# Binder edits against a DUF669 domain-containing protein

The target was a DUF669 domain-containing protein from Aerococcaceae, possibly a single domain of the full protein. Its site combined a helical patch with neighboring strands and loops, and offered aromatic, polar and charged side chains.

Target sequence: MQQVTANYDPKTNPSQAESIPPGEYDVVIEAVGHTVYESGYDAIAIKAKIVGGDHADRIELININVDPGNETYTKWPNLLNNAIRSMTQFIYATGLQLTDDDWEDQLTLGQAVGEALGKQCVLRITDTTSKKSGKTYRNYEFLAYDDMPAF

The starting design was a 65-residue minibinder with three helices: QSDFSKKEKYRMLAFLANAYSNDAAAQLLFEVMKSDTSTETLEKMVEEMFSDIFEIFFGDDDDDQ

This is the structural model for those sequences.
């Protein structure tokens, strides 16, 4: 019997007592793969560990869902485009080369991006606060370290 | 029309808490699990949070920078 667990727990999801502040961080991918949470929400979960500076060794958890069947995208389809962009940034920044078949579903994609384990990139963390509600929403970008010339 | 089930609304809340690291969504998940939050209250808060996200990413043309 599966139970509702830590993925809905505020200590797990809002990230612990203190958030890593917004900024750009050098990170190593400490874990990556497909995860199914107790609600049935599933994502490619990425644990990015900061490798220097004031927040070294802290881990940010990034969750990306690119399933067009997710009920959120039924109502807000433009959010899917943002999720695909984020996943594409991650793939590029970690030096992976995927095929169209790797995008067939979240399980297949999660297996394909497992090769990002141990790779390093820049993680940009952005917080935006709604003027209407006062609520803050965090967004992530993955950036490659360099513009390595093609040969 | 927004005819999502209570279970779908929980998944939407989980989406907010996990995809956008949103403390309000995570706190709401915690409170819903501890108390009898009404379906109307849950739907209202989910709709507000997704409206916030939509405005942030696809908001008014006047805010186009």

All structures and outcomes here came from model predictions, not from experiments. Each design was made from the running best, initially the starting design, and every edit names a binder residue.

## Design 1: N22→R and E55→Q

Binder loop residue N22 hydrogen-bonded to the backbone of target T136 and lay against Y137. Binder E55, in helix 3, touched target K132. With both edits in place, the target was predicted to be engaged about as well as by the running best, so neither was kept.

The arginine formed a salt bridge with target D127, but binder S21 lost its hydrogen bond to target Y140 and the glutamine made no lasting contact. Gains and losses may have cancelled.

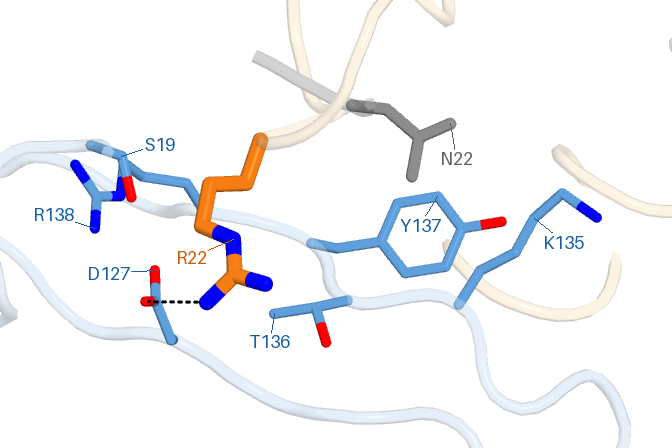
N22→R with target D127, T136 and R138, the old side chain in gray, the new one in orange and target residues in blue. Throughout, dashed lines are the polar contacts of just the one model drawn; some don't hold up in repeat predictions, and the text doesn't count them.

## Design 2: A19→V, A24→I and F30→H

Binder A19, in helix 1, only grazed the target around Y41 and N63. In helix 2, A24 met target K135 and F30 met target P10. This binder was expected to bind about as avidly as the running best, which stayed.

Valine still only grazed the surface, isoleucine kept the K135 contact, and histidine let go of P10. The extra aliphatic bulk apparently found little to grip.

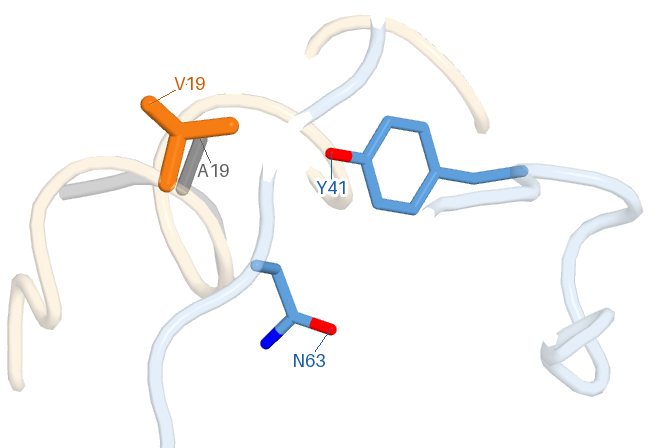
A19→V beside target Y41 and N63.

## Design 3: F4→W and N18→H

Binder F4, near the N-terminus, rested on target E71 and K75. Binder N18, in helix 1, touched target Y37, Y41 and N63, with a backbone hydrogen bond to the last. The variant was predicted to be the weaker binder and was dropped.

It had no reliable modelled placement, so contacts could not explain the loss or assign it to either edit.

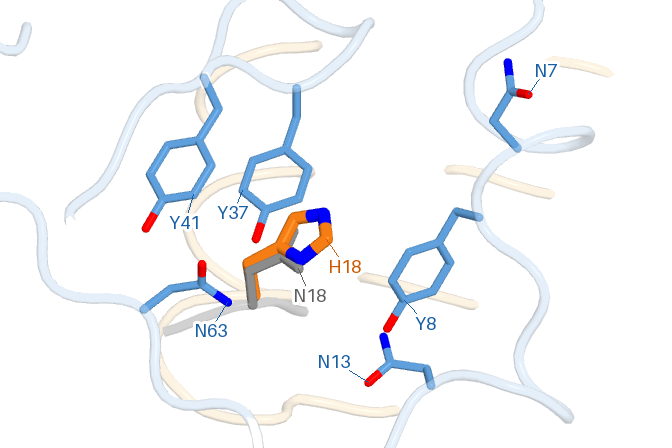
N18→H with target Y37, Y41 and N63.

## Design 4: A19→Q and A24→D

Binder A19 sat just within reach of target Y41 and N63, and binder A24 lay against target K135. With these edits, predicted engagement was far better, and this became the running best.

The binder shifted. Its glutamine hydrogen-bonded to target Y41, Y73 and the N65 backbone, while the aspartate had no stable partner. A long amide can reach polar groups that alanine and valine cannot bond with, making Q19 the likelier contributor, though it was not tested alone.

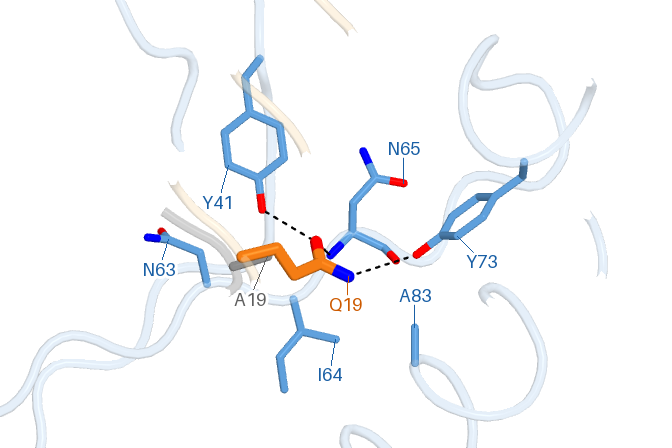
A19→Q among target Y41, N63, I64, N65 and Y73.

## Design 5: L16→V, N18→H and M49→F

In the binder's helix 1, L16 touched target W76, and N18 touched target Y41 and bonded through its backbone to N63. Binder M49, in helix 3, lay on target Y137. The new binder was expected to bind more avidly than the running best, and all three edits were carried forward.

The binder moved again. Valine now met target Y137, histidine spanned Y37, Y41 and N63, and phenylalanine covered K135 and Y137. Rings plausibly suited these tyrosine-rich surfaces. Histidine had also appeared in design 3, so its effect may depend on the accompanying residues.

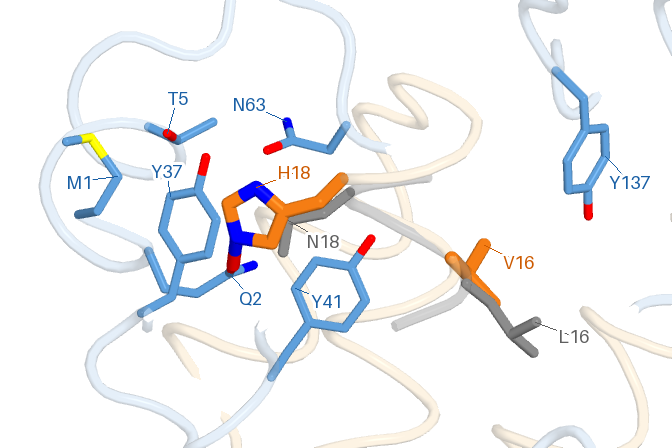
N18→H and L16→V with target Y37, Y41, N63 and Y137.

## Design 6: Y20→M and F50→Y

Binder loop residue Y20 lay on target Y137 and shared a backbone hydrogen bond with R138. Binder F50, in helix 3, sat against target T72, W76 and L79. This variant was predicted to be much the weaker binder and was discarded.

In a shifted arrangement, methionine kept Y137 but lost the R138 bond. The new tyrosine hydrogen-bonded to T72 but left L79. Its hydroxyl may have suited this largely nonpolar patch poorly, although either edit could have been responsible.

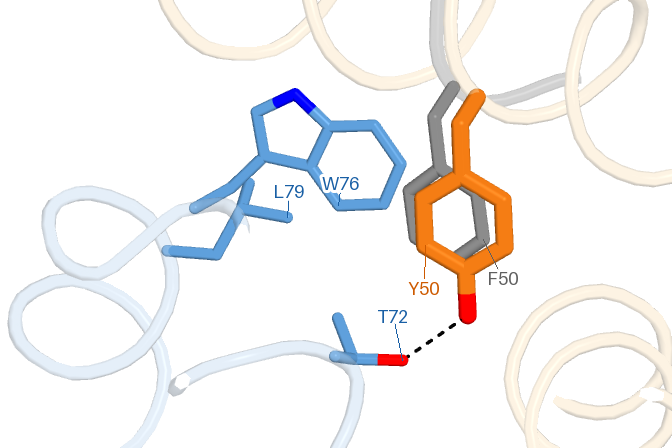
F50→Y with target T72, W76 and L79.

## Design 7: F4→W, N22→D and I56→V

Binder F4 covered target E71, T74 and K75, and binder N22 bonded to the target's T136 backbone. Binder I56, in helix 3, touched target T128 and Y137. With these edits, the target was predicted to be engaged far worse than by the running best, and none was kept.

Tryptophan retained only K75. Aspartate gave up the T136 bond for a salt bridge to K135 and a hydrogen bond to Y137, and valine kept its neighbors. Both designs containing W4 fell back, suggesting that the larger ring fitted poorly, without proving it.

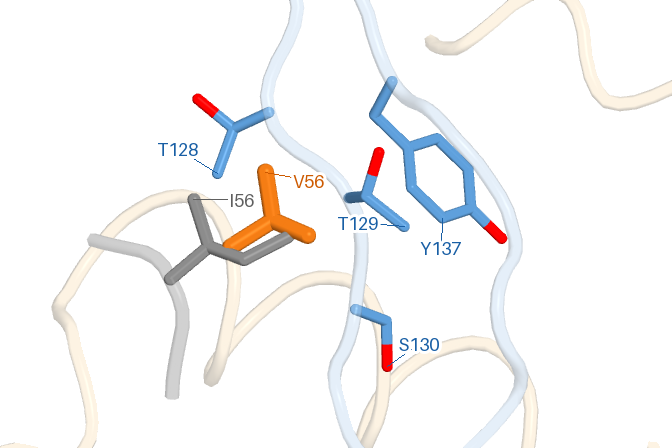
I56→V near target T128, S130 and Y137.

## Design 8: R11→Y and F57→D

Binder R11, in helix 1, lay along target G40 and Y41 and formed a salt bridge with E71. Binder F57, in helix 3, rested on target N139. This binder was expected to bind far less avidly than the running best and was rejected.

No trustworthy arrangement of the complex emerged. Removing a positive charge opposite E71, or replacing a contacting ring with a carboxylate, could each have been costly.

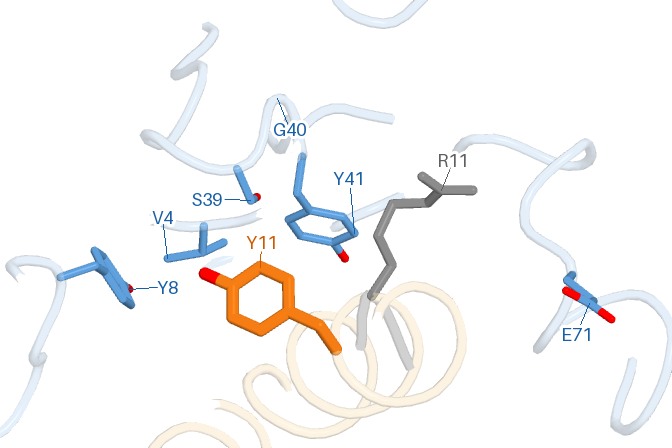
R11→Y with target G40, Y41 and E71.

## Design 9: Y10→I and N22→S

Binder Y10, in helix 1, had no consistent target contact, while binder N22 met the target's T136 backbone and Y137. The variant was predicted to be the stronger binder and became the running best.

Isoleucine just brushed target S39, serine kept only Y137, and binder M33 gained a contact with target E38. These small changes did not clearly explain the improvement.

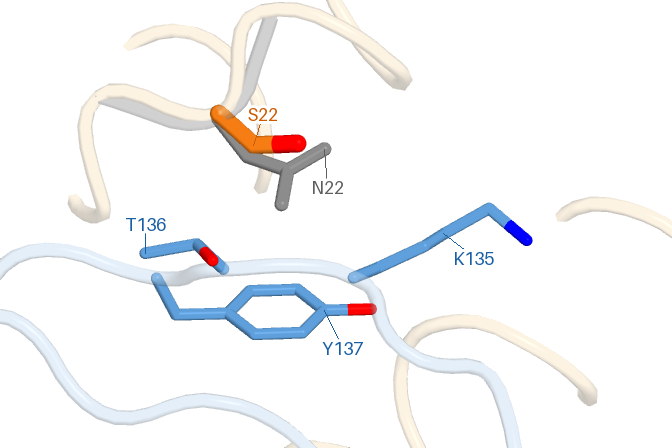
N22→S beside target K135, T136 and Y137.

## Design 10: F50→L and I56→V

Binder F50 contacted target T72, W76 and L79, and binder I56 contacted target T128, S130 and Y137. With both edits, predicted engagement was worse, so the running best stood.

Leucine no longer reached L79, valine no longer reached Y137, and binder F54 also came away from L79. The smaller side chains probably left helix 3 less snugly seated.

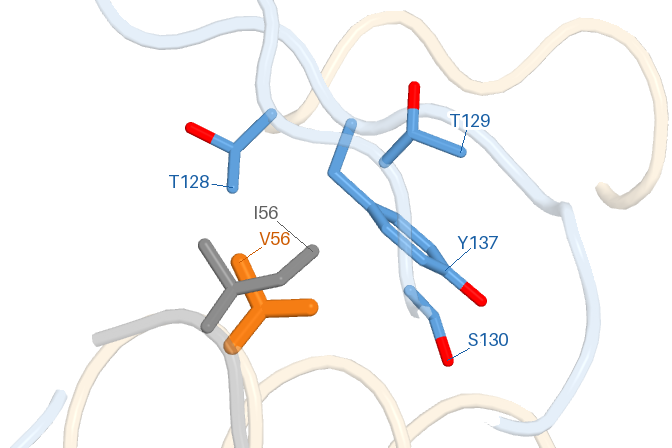
I56→V with target T128, S130 and Y137.

## Design 11: Y20→L, Q27→N and F58→Y

Binder Y20 engaged target Y137 and the R138 backbone. Binder Q27, in helix 2, had no regular partner, and F58, in helix 3, lay on target N78 and L79. This binder was expected to bind much less avidly than the running best and was set aside.

The new tyrosine added hydrogen bonds to target N78 and N82, and asparagine stayed clear of the target. Leucine, like methionine before it, lost the R138 bond, suggesting that the Y20 ring helped position the loop's backbone.

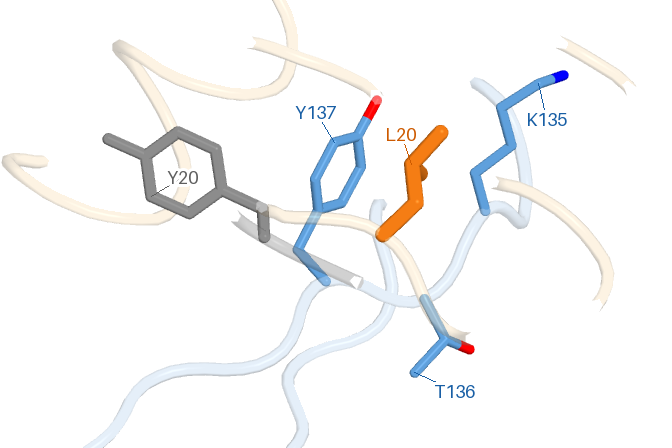
Y20→L near target K135, T136 and Y137, with the old binder laid onto the new pose.

## Design 12: S21→G and D60→I

Binder loop residue S21 touched target R138 and hydrogen-bonded to Y140, while D60, in the binder's tail, had no persistent contact. The variant was predicted to be neither clearly stronger nor weaker and was not adopted.

Glycine kept only glancing contacts, and isoleucine found no partner. The serine's hydrogen bond therefore seemed dispensable.

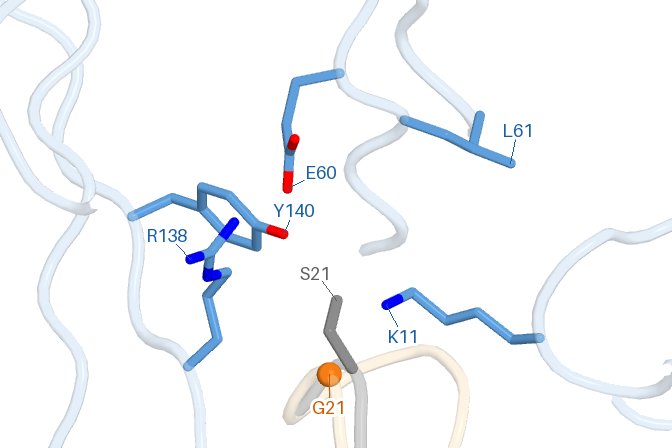
S21→G near target K11, R138 and Y140.

## Design 13: D23→R and I53→V

Binder D23, in helix 2, had no settled contact. Binder I53, in helix 3, touched target L79 and Y137. With these edits, the target was predicted to be engaged about as well as by the running best, which remained.

Arginine hydrogen-bonded to target S19 and the A17 backbone, peripheral bonds that may have added little in competition with water. Valine preserved both contacts, which probably explained why it was tolerated.

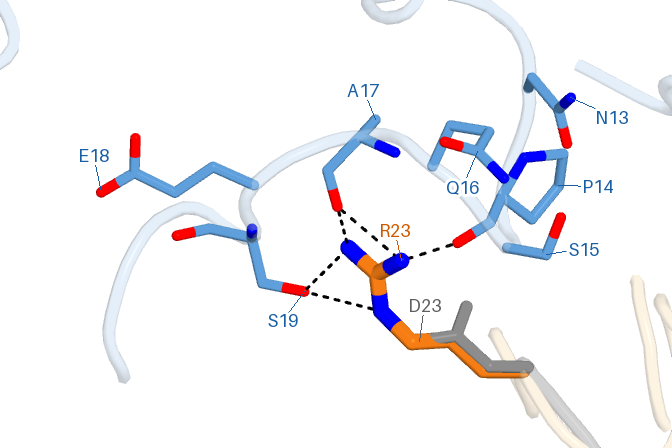
D23→R alongside target A17, E18 and S19.

## Design 14: H18→I, M33→K and F50→M

Binder H18 touched target Y37, Y41 and N63, and M33, in helix 2, touched target E38 and S39. Binder F50 lay on target T72, W76 and L79. This binder was expected to bind less avidly than the running best and was dropped.

Isoleucine kept all three neighbors, and lysine formed a salt bridge with E38. Methionine missed L79, as tyrosine and leucine had, making position 50 a plausible source of the loss.

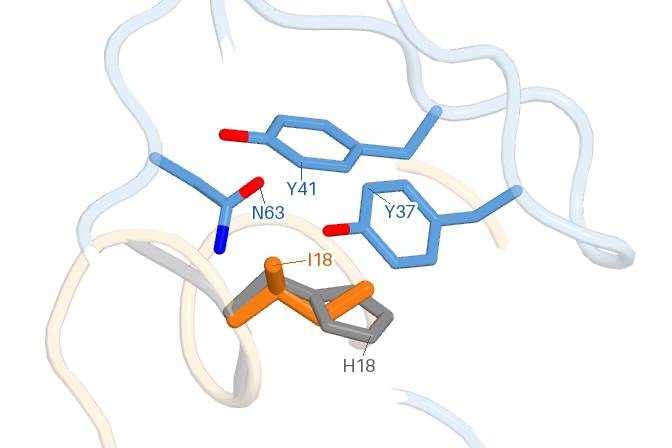
H18→I against target Y37, Y41 and N63.

## Design 15: R11→H, L29→I and D61→S

Binder R11 formed a salt bridge with target E71. Binder L29, in helix 2, only skimmed target S39, and D61, in the tail, had no stable contact. The variant was predicted to be the weaker binder and was not kept.

The edits at 29 and 61 made little or no contact. Histidine hydrogen-bonded to target E71 and the S39 backbone, but the salt bridge and Y41 contact disappeared. A mostly neutral ring was probably a poor substitute for a positive charge.

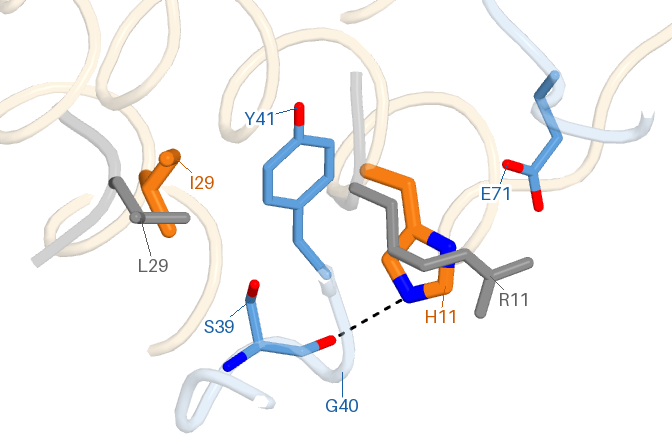
R11→H and L29→I, with target S39, G40, Y41 and E71.

## Design 16: F50→L, S51→H and F57→L

In the binder's helix 3, F50 covered target T72, W76 and L79, S51 grazed target K132, and F57 met target N139. With all three edits, predicted engagement was far worse, and the running best stayed.

The binder shifted, positions 50 and 51 held no lasting contacts, and L57 moved to target Y137. Losing two rings at once probably unseated the helix.

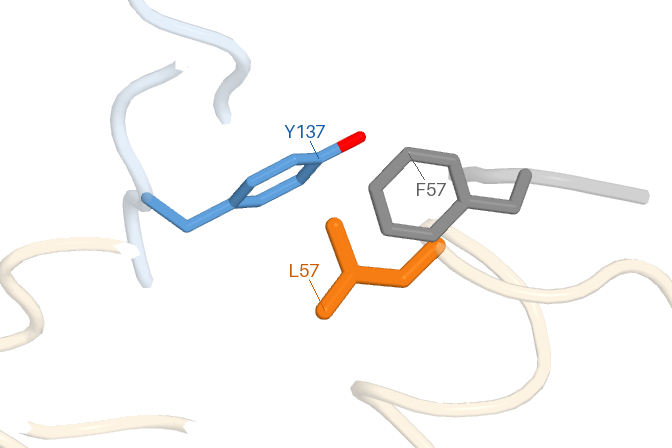
F57→L beside target Y137, with the old binder laid onto the new pose.

## Design 17: R11→K and S51→K

Binder R11 touched target G40 and Y41 and paired with E71, while binder S51 lay at the edge of target K132. This binder was expected to bind about as avidly as the running best and did not replace it.

Binder K11 lost Y41 but kept the salt bridge. Set against tyrosine and histidine, this suggested that charge mattered most here. Binder K51 sat near the like-charged target K132 without an evident penalty.

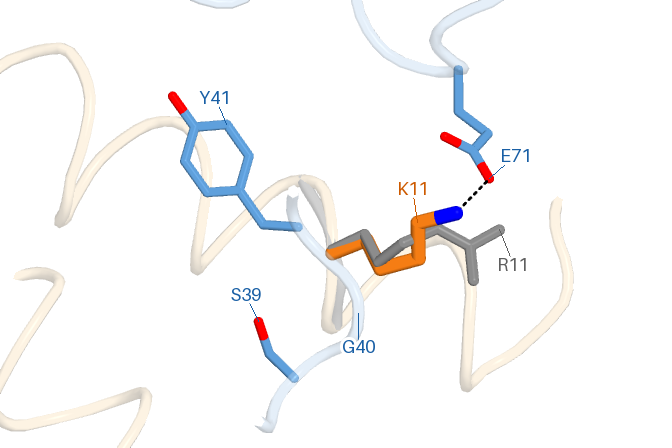
R11→K with target S39, G40, Y41 and E71.

## Design 18: Q27→K and E55→Y

Binder Q27 had no steady partner, and binder E55 touched target K132. The variant was predicted to be neither appreciably stronger nor weaker, and neither edit was retained.

Neither new side chain held on to the target. As in design 1, the K132 contact appeared expendable.

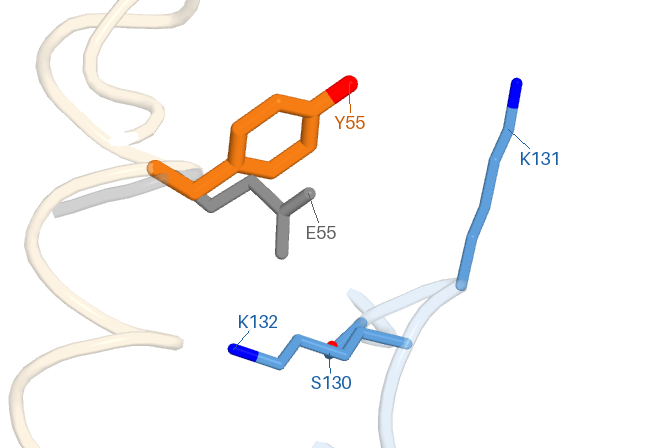
E55→Y near target S130, K131 and K132.

## The best design

Design 9 was the best overall, carrying Y10→I, L16→V, N18→H, A19→Q, N22→S, A24→D and M49→F. It was predicted to bind far better than the starting design, with a confidently modelled interface.

Final sequence: QSDFSKKEKIRMLAFVAHQYSSDDAAQLLFEVMKSDTSTETLEKMVEEFFSDIFEIFFGDDDDDQ

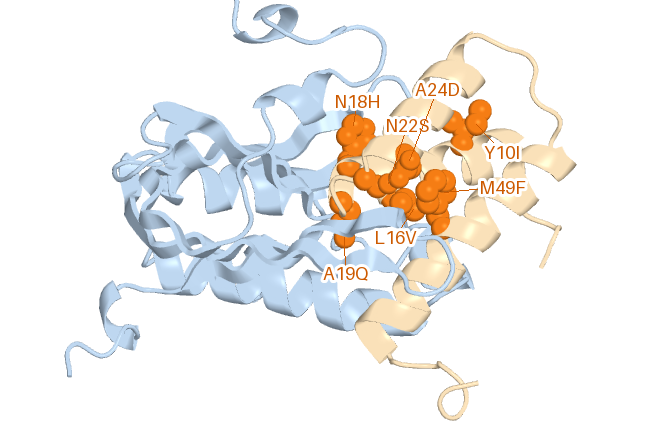
The final complex, with the target pale blue, the binder pale orange and side chains that differ from the start as orange spheres.

## What this target wants from a binder

Because edits always came in groups, these preferences are inferences. On binder helix 1, the predictions favored a long, positively charged side chain at 11, opposite target E71, and glutamine at 19, bonding to target Y41, Y73 and N65. Binder M12, F15 and H18 supplied the surrounding contacts, though the first two were never varied. In the following loop, tyrosine was favored at 20, against target Y137 and R138.

On binder helix 3, the predictions favored phenylalanine at 50, spanning target T72, W76 and L79; every replacement lost L79 and belonged to a design predicted to be weaker. They also supported phenylalanines at 49, 57 and 58, isoleucine at 56, and isoleucine or valine at 53. Binder D52, hydrogen-bonded to target S130, S133 and Y137, went untested.

The predictions argued against shrinking the interface rings, adding hydroxyls to F50 or F58, placing tryptophan at 4, or removing the charge at 11. Binder positions 21, 23, 51, 55 and 60 looked tolerant. Extra salt bridges and hydrogen bonds at the rim brought no net predicted gain, and did not rescue designs that lost central contacts.